Client: What is the target, and where is its site?

Consultant: It is a Variovorax protein containing a prolyl 4-hydroxylase alpha subunit Fe(2+) 2OG dioxygenase domain. The site spans helices, strands and loops, mixing nonpolar and charged side chains.

Client: Here is the target sequence: MAGAAARRARATEFAWGAIQGQIVLPDEVAGAAREAGALAYAQAEAEEFCAESVVWLPDAAWMRLCEPLFPAGALLELGFVRTPGQRSRVYSTHGTDAHEDDEGSVFVLVLANDGLTFKQGRQSHRTAPGQWFVFNDRQTHLVKETARSSSYVFWHVPLSRM

And the starting nanobody: QVKLQESGGGLVQPGESLTLSCAVSVRIPETMAVGWYRQAPGKQREMVASILGERLKFYLDSVKGRFTVSRDNTKNTVKLQMNSLKPEDTAIYYCNAVGANRYDERNYWGQGTQVTVSS

Predicted starting complex, target first:
């Protein structure tokens, strides 16, 4: 059973931001992500949404919970490896403006999503918990909020191309 | 600068309880993760418990059900209630806090407090 999700995600042709796979999240991970997202949202609301729209969730437990989920084999088939020496992080966002960053290739595993949509180029998806993709953060992207949304909680891992 | 000071360590017998306390020099924001690590002689430091906000708690598997982490924002303290202590829990216990904004993502550590559970 271990690898069935990776096989379903296997694609020979890569597109930035396209959903590439699905991982069954352990209940502890999914539950913790929903609670952390609600906490981050409540904090942003208390600050009247004037603070940063993307918030790091700084707990070493996230690394222990998330590291076993990294789909190294599937990413290698897509031509990516984890960038040595770069830290990964779990973030929460209540939505962003369209923007660019400077990391390059980034793996994203969504841990919780209360109604927000990731967009890059032609890609647009209400990313379900457990879905993952690789996007190019140097190209315009955003996470679009809706009136009912609160948090999009994701594990962010810098990648290098082979 | 965040400063952390642990207290409450000591020598106890198996099955007994201890409460560790950590005084934090700043107001603890809801998004600051605060917790406890331990290091036994010859071993790597390991996370024992952490808390984000008042309710989101994480535990090392071997302490689940025995240890409870909590925070009191009015006193800027974090506590670790340790029940049913075992000789395997013997270690120096460190309080840890992690800054949670783009200006301060550093780990802050206390000096540690010894917990010894004699067989």
């Amino acid at each position: 059973m271990a690898g069935a999700a990776a096989r379903r995600a296997r694609a020979t042709e890569f597109a930035w931001g396209a959903i590439q796979g699905q991982i069954v999240l352990p209940d502890e991970v999914a539950g913790a992500a929903r609670e952390a997202g609600a906490l981050a949202y409540a904090q942003a609301e208390a600050e009247e949404f004037c603070a940063e729209s993307v918030v790091w969730l700084p707990d070493a437990a996230w690394m222990r919970l998330c590291e076993p989920l990294f789909p190294a084999g599937a990413l290698l088939e897509l031509g990516f490896v984890r960038t040595p020496g770069q830290r990964s992080r779990v973030y929460s966002t209540h939505g962003t403006d369209a923007h660019e960053d400077d990391e390059g290739s980034v793996f994203v595993l969504v841990l919780a999503n209360d109604g927000l949509t990731f967009k890059q180029g032609r890609q647009s998806h209400r990313t379900a918990p457990g879905q993952w993709f690789v996007f190019n953060d140097r190209q315009t992207h955003l996470v679009k909020e809706t009136a009912r949304s609160s948090s999009y909680v994701f594990w962010h891992v810098p990648l290098s191309r082979m | 600068q965040v400063k952390l000071q642990e207290s409450g360590g000591g020598l106890v017998q198996p099955g007994e309880s201890l409460t560790l306390s950590c005084a934090v020099s700043v107001r603890i924001p809801e998004t600051m993760a605060v917790g406890w690590y331990r290091q036994a002689p010859g071993k790597q430091r390991e996370m024992v418990a952490s808390i984000l906000g008042e309710r989101l708690k994480f535990y090392l598997d071997s302490v689940k059900g025995r240890f409870t982490v909590s925070r009191d924002n009015t006193k800027n303290t974090v506590k670790l209630q340790m029940n049913s202590l075992k000789p395997e829990d013997t270690a120096i216990y460190y309080c840890n806090a992690v800054g949670a904004n783009r200006y301060d993502e550093r780990n802050y550590w206390g000096q540690g407090t010894q917990v010894t559970v004699s067989s």

Consultant: Numbering is sequential along each chain, with no antibody scheme. All structures and outcomes here are computed predictions, and real binding may differ.

Client: My colleague thinks binder Leu56 to Tyr with Arg102 to Lys binds more poorly than the starting design. Is that so?

Consultant: Yes, it is predicted to. Leu56, in CDR2, lies against target Ala32, Glu35 and Ala36, while Arg102, in CDR3, forms a salt bridge with target Glu52. The variant has no reliable placement, and either mutation could be responsible.

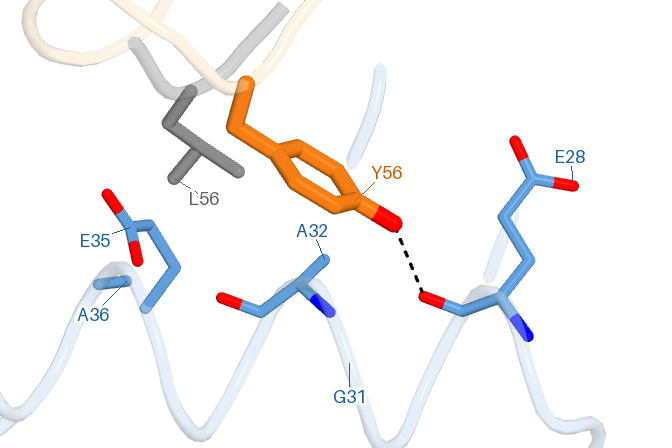
Leu56 to Tyr near target Ala32, Glu35 and Ala36, with the old side chain gray, the new orange and target residues blue. Throughout, dashed lines are the polar contacts of just the one model drawn; only those that persist from model to model count as bonds in the text.

Client: Is Ser50 to Arg with Ala100 to Phe favourable or unfavourable?

Consultant: Strongly unfavourable in the prediction. Ser50 in CDR2 hydrogen-bonds to target Asp59, and Ala100 in CDR3 touches target Pro58. No dependable pose remains, perhaps because one or both replacements are too bulky.

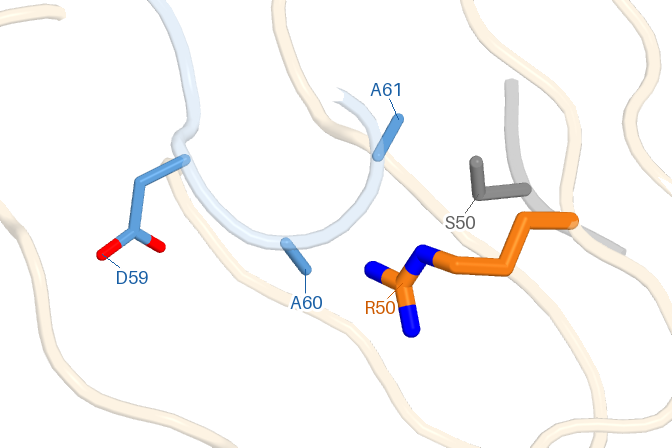
Ser50 to Arg beside target Asp59, Ala60 and Ala61.

Client: Gain, loss or no change from Gly99 to Lys with Arg102 to Val?

Consultant: A predicted loss. Gly99 in CDR3 only grazes target Trp56 and Pro58, and lysine finds no steady partner. Val102 touches target Val54 but gives up the Glu52 salt bridge, which may be the cost.

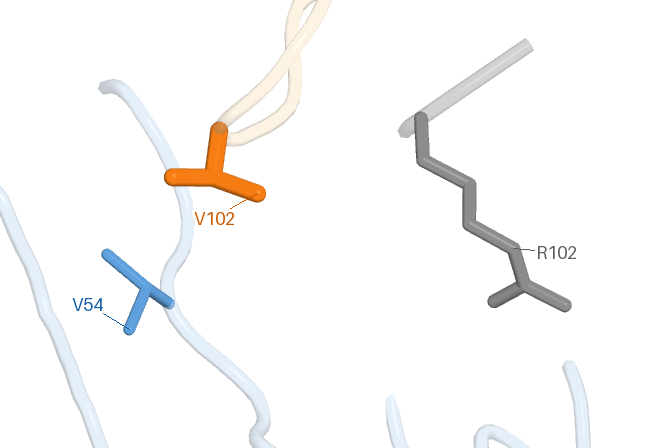
Arg102 to Val beside target Val54, with the old binder laid onto the new pose.

Client: Does Leu56 to Asn weaken binding, as my colleague suspects?

Consultant: Yes, the expected binding is far weaker. With leucine gone from target Ala32, Glu35 and Ala36, the pose becomes uncertain. Asparagine is similar in size but polar, suggesting that this patch prefers hydrocarbon.

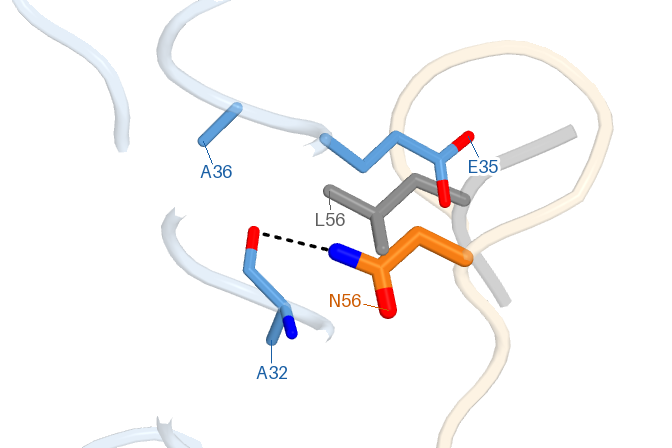
Leu56 to Asn near target Ala32, Glu35 and Ala36.

Client: Is Tyr59 to Phe with Glu105 to Tyr favourable?

Consultant: It is modelled as unfavourable. Binder position 59, in CDR2, keeps its backbone hydrogen bond to target Arg64. Tyr105 in CDR3 still rests on target Trp56, but lacks glutamate's salt bridges to target Arg87 and Arg89, the likelier cause.

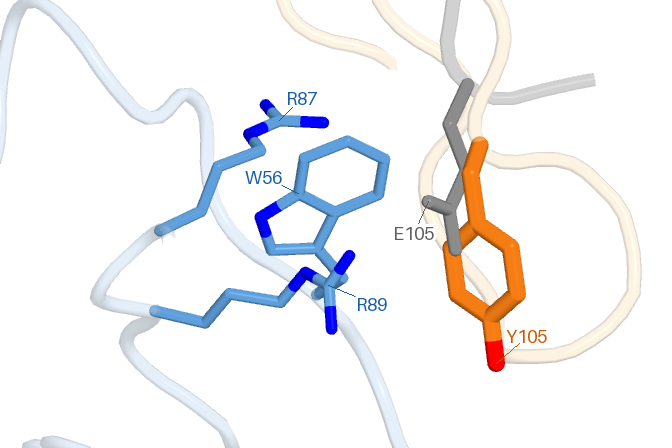
Glu105 to Tyr among target Trp56, Arg87 and Arg89.

Client: Gain or loss from Phe58 to Asn?

Consultant: A large predicted loss. This CDR2 ring nestles among target Ala32, Asp59, Ala61, Trp62 and Leu65. Asparagine gives no trustworthy pose, presumably being too small and polar for that mostly nonpolar pocket.

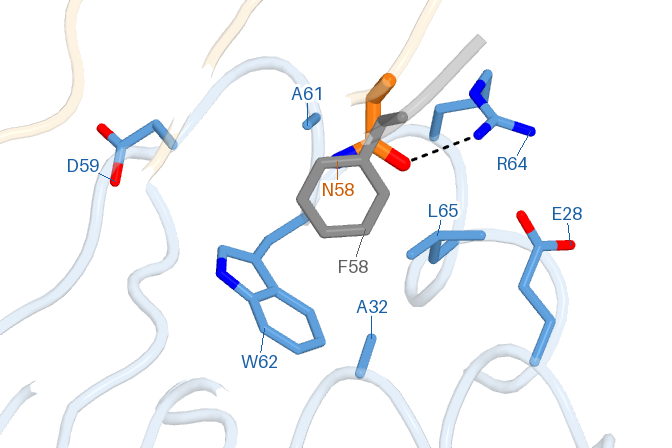
Phe58 to Asn near target Ala32, Ala61, Trp62 and Leu65.

Client: My colleague expects poorer binding from Leu56 to Asp. Do you agree?

Consultant: Yes, far poorer in the prediction, with no settled pose. Aspartate removes leucine's nonpolar surface and would bring a negative charge near target Glu35. Asparagine also does badly, so repulsion need not be the main reason.

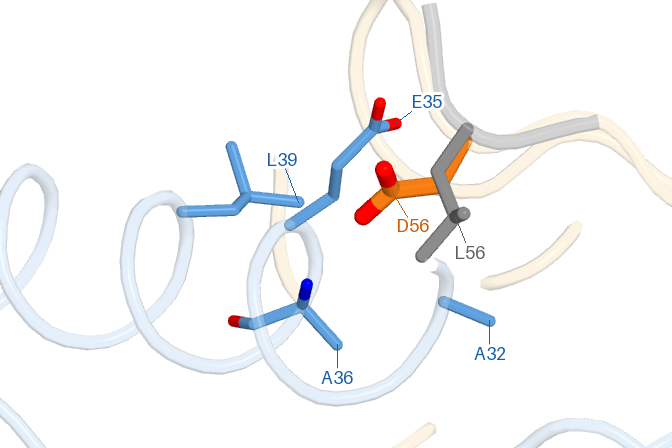
Leu56 to Asp near target Ala32, Glu35 and Ala36, with the variant laid onto the earlier pose.

Client: How would you class Phe58 to Glu with Val98 to Leu?

Consultant: As strongly unfavourable for predicted binding. Val98 in CDR3 normally touches target Trp56 and Pro58, but this variant cannot be placed reliably. Burying a charge in the phenylalanine's pocket could be enough, leaving Leu98's effect unknown.

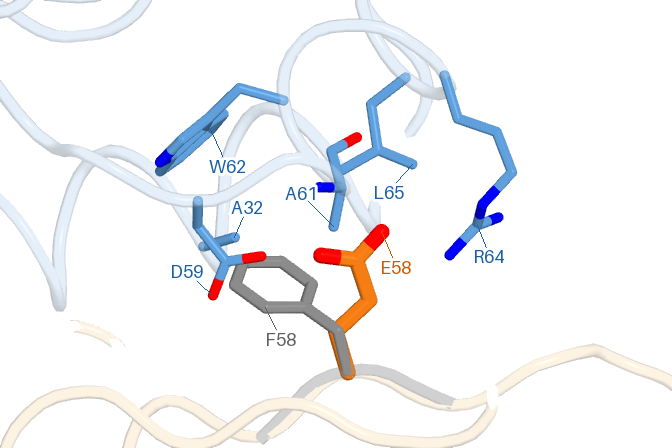
Phe58 to Glu near target Asp59, Trp62 and Leu65, with the variant laid onto the earlier pose.

Client: Gain or loss from Leu52 to Val with Phe58 to Lys?

Consultant: A large computed loss, with the pose unresolved. Valine shortens a CDR2 side chain that touches target Leu39. Lysine probably suits the ring's pocket no better than glutamate, though the two effects cannot be separated.

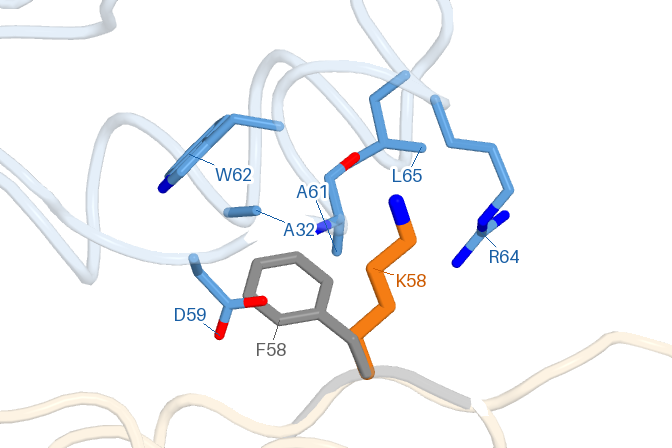
Phe58 to Lys near target Asp59, Trp62 and Leu65, with the variant laid onto the earlier pose.

Client: Would Leu52 to Gly with Asn107 to Thr bind more poorly, as my colleague believes?

Consultant: Yes, far more poorly by prediction, and no clear pose emerges. Asn107 in CDR3 has no steady target contact, so I suspect the glycine, which leaves no side chain to meet target Leu39.

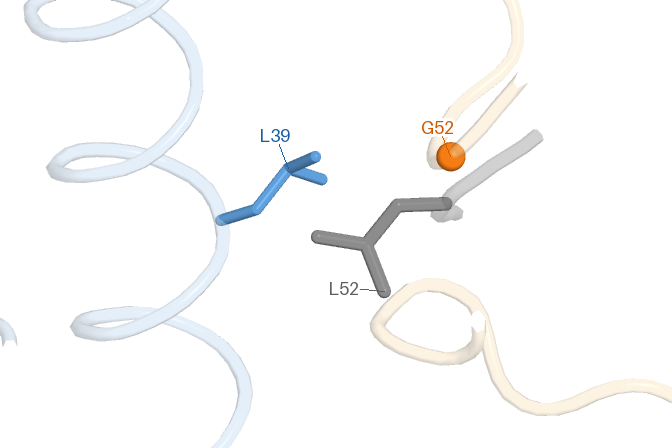
Leu52 to Gly beside target Leu39.

Client: Is Ala33 to Thr with Leu52 to Met favourable or unfavourable?

Consultant: Favourable in the prediction, making this the best design so far. In CDR1, Thr33 keeps alanine's contact with target Asp59 but loses Pro58. Met52 still meets target Leu39, where its flexible chain may fit better. Binder Arg55 also gains a salt bridge to target Glu35. Neither mutation can take sole credit.

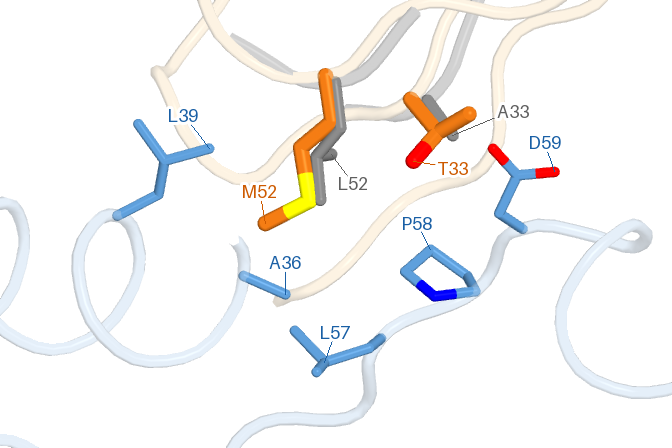
Leu52 to Met and Ala33 to Thr near target Leu39, Pro58 and Asp59.

Client: On that design, gain or loss from Phe58 to Leu?

Consultant: A large predicted loss. Of the ring's partners, leucine keeps only target Leu65. Binder Ser50 and Thr33 also lose target Asp59, and new hydrogen bonds from binder Thr31 to target Gln43 do not compensate. Being nonpolar seems insufficient without the broad ring.

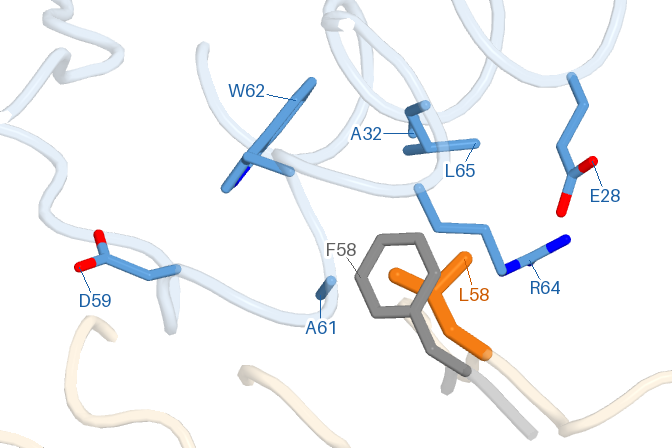
Phe58 to Leu near target Ala32, Ala61, Trp62 and Leu65.

Client: My colleague thinks Thr31 to Leu with Arg55 to Ser binds more poorly than the best design so far. Your opinion?

Consultant: No, it is predicted to bind more strongly, and both mutations are kept. Leu31 in CDR1 adds target Leu39 to threonine's contacts with Ala40 and Gln43, plausibly burying more nonpolar surface. Ser55 in CDR2 trades the salt bridge to target Glu35 for a hydrogen bond, and binder Leu56 gains a backbone hydrogen bond to that glutamate.

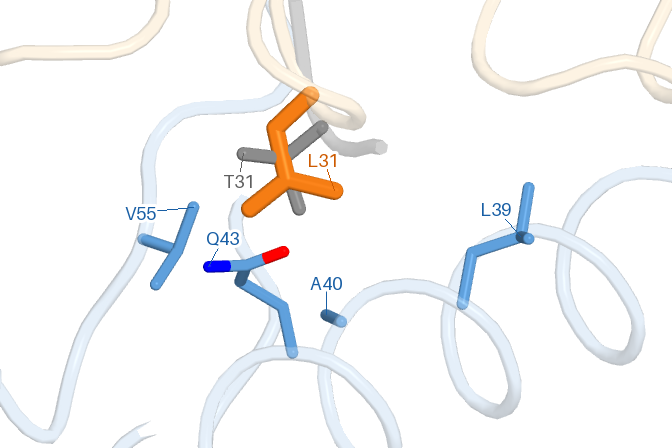
Thr31 to Leu among target Leu39, Ala40, Gln43 and Val55.

Client: Favourable or unfavourable for Thr33 to Ile?

Consultant: Strongly unfavourable, as modelled. Isoleucine meets target Trp56 and Leu57 instead of Asp59, the pose shifts, and binder Phe58 loses Asp59 too. The longer side chain probably does not fit.

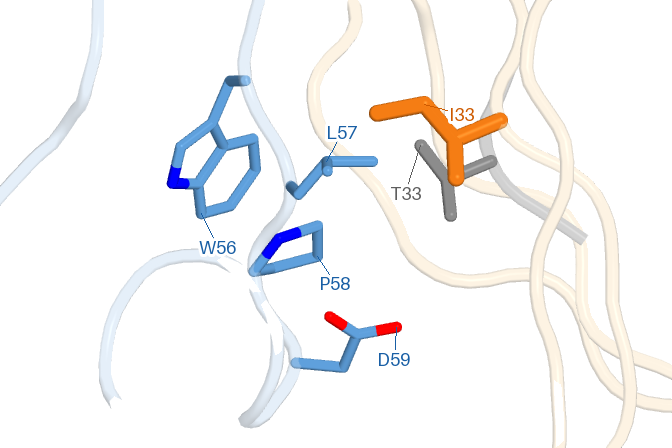
Thr33 to Ile near target Trp56, Leu57 and Asp59.

Client: Gain or loss from Glu30 to Leu with Met52 to Leu?

Consultant: A predicted loss. Glu30 in CDR1 only brushes target Gln43, whereas Leu30 rests on Ala42 and Gln43. Leu52 keeps methionine's contacts with target Ala36 and Leu39. The contacts do not explain the decline.

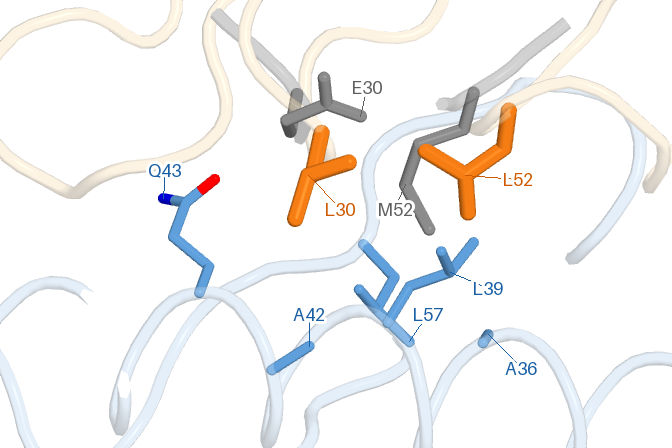
Met52 to Leu and Glu30 to Leu near target Ala36, Leu39, Ala42 and Gln43.

Client: Is my colleague correct that Glu30 to Ile binds more poorly?

Consultant: No, predicted binding is stronger, so this becomes the best design so far. Isoleucine lies against target Leu39 and Gln43, with a backbone hydrogen bond to Gln43, probably covering the helix better than glutamate. Binder Arg102 also gains a salt bridge to target Glu47 and a hydrogen bond to the Glu52 backbone.

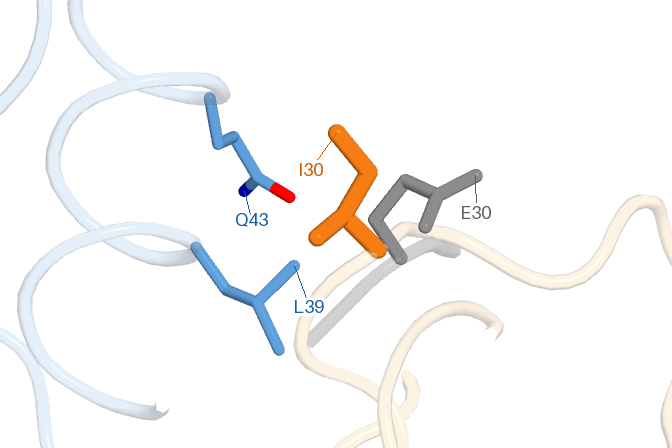
Glu30 to Ile beside target Leu39 and Gln43.

Client: Would you call Ile30 to Gln favourable or unfavourable?

Consultant: Unfavourable for expected binding. Glutamine loses target Leu39 and the backbone hydrogen bond, merely skimming Gln43, and binder Arg102 loses its hydrogen bond to the Glu52 backbone. Isoleucine's advantage thus seems to come from packing rather than just removing a charge.

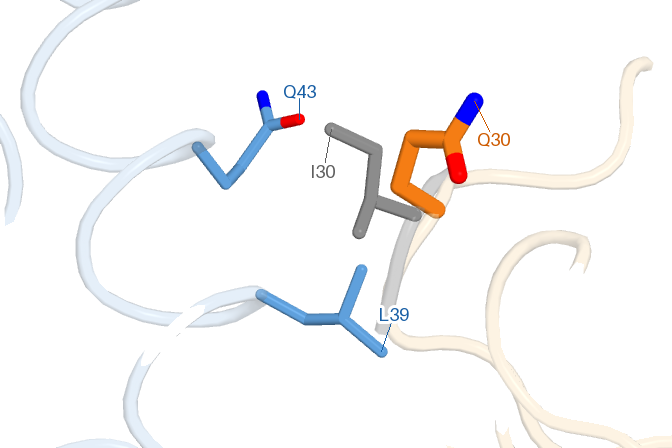
Ile30 to Gln beside target Leu39 and Gln43.

Client: Gain or loss from Thr33 to Val with Gly99 to Arg?

Consultant: A predicted gain, and both are kept. Valine, about threonine's size but nonpolar, touches target Pro58 as well as Asp59. Arg99 forms a salt bridge with target Glu47, taking over from binder Arg102, which now touches target Val54. Binder Ala100 gains target Trp56 and Pro58, while Val98 loses Trp56. Either mutation may drive the gain.

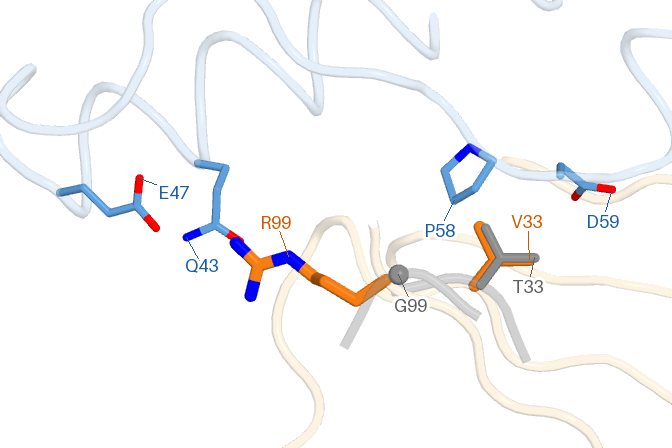
Thr33 to Val and Gly99 to Arg near target Glu47, Pro58 and Asp59.

Client: Which design is best overall?

Consultant: That last variant, predicted to bind far better than the start, with a confidently modelled interface. It carries Glu30 to Ile, Thr31 to Leu, Ala33 to Val, Leu52 to Met, Arg55 to Ser and Gly99 to Arg.

Its sequence: QVKLQESGGGLVQPGESLTLSCAVSVRIPILMVVGWYRQAPGKQREMVASIMGESLKFYLDSVKGRFTVSRDNTKNTVKLQMNSLKPEDTAIYYCNAVRANRYDERNYWGQGTQVTVSS

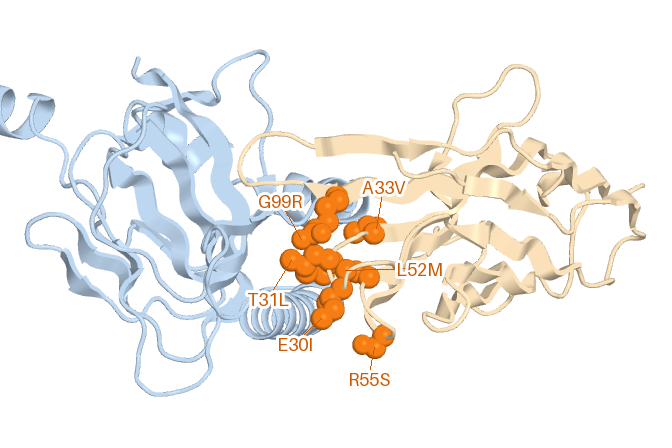
The final complex, target pale blue and binder pale orange, with side chains that differ from the start as orange spheres.

Client: What does this target want from a binder?

Consultant: The predictions favor a nonpolar core: binder Phe58 in the pocket by target Trp62 and Leu65, Leu56 against target Ala32 and Ala36, and Ile30, Leu31 and Met52 around target Leu39. Near target Pro58 and Asp59, they favor compact side chains such as binder Val33, Ser50 and Ala100. Complementary charges complete the interface, with binder Arg99, Arg102 and Glu105 facing target Glu47, Glu52 and Arg87 respectively, though these rest on paired mutations.

They argue against losing the ring at binder position 58, placing polar residues at 30 or 56, or going as large as isoleucine at 33. Paired mutations also suggest avoiding a shorter side chain at 52 or added bulk at 50 and 100.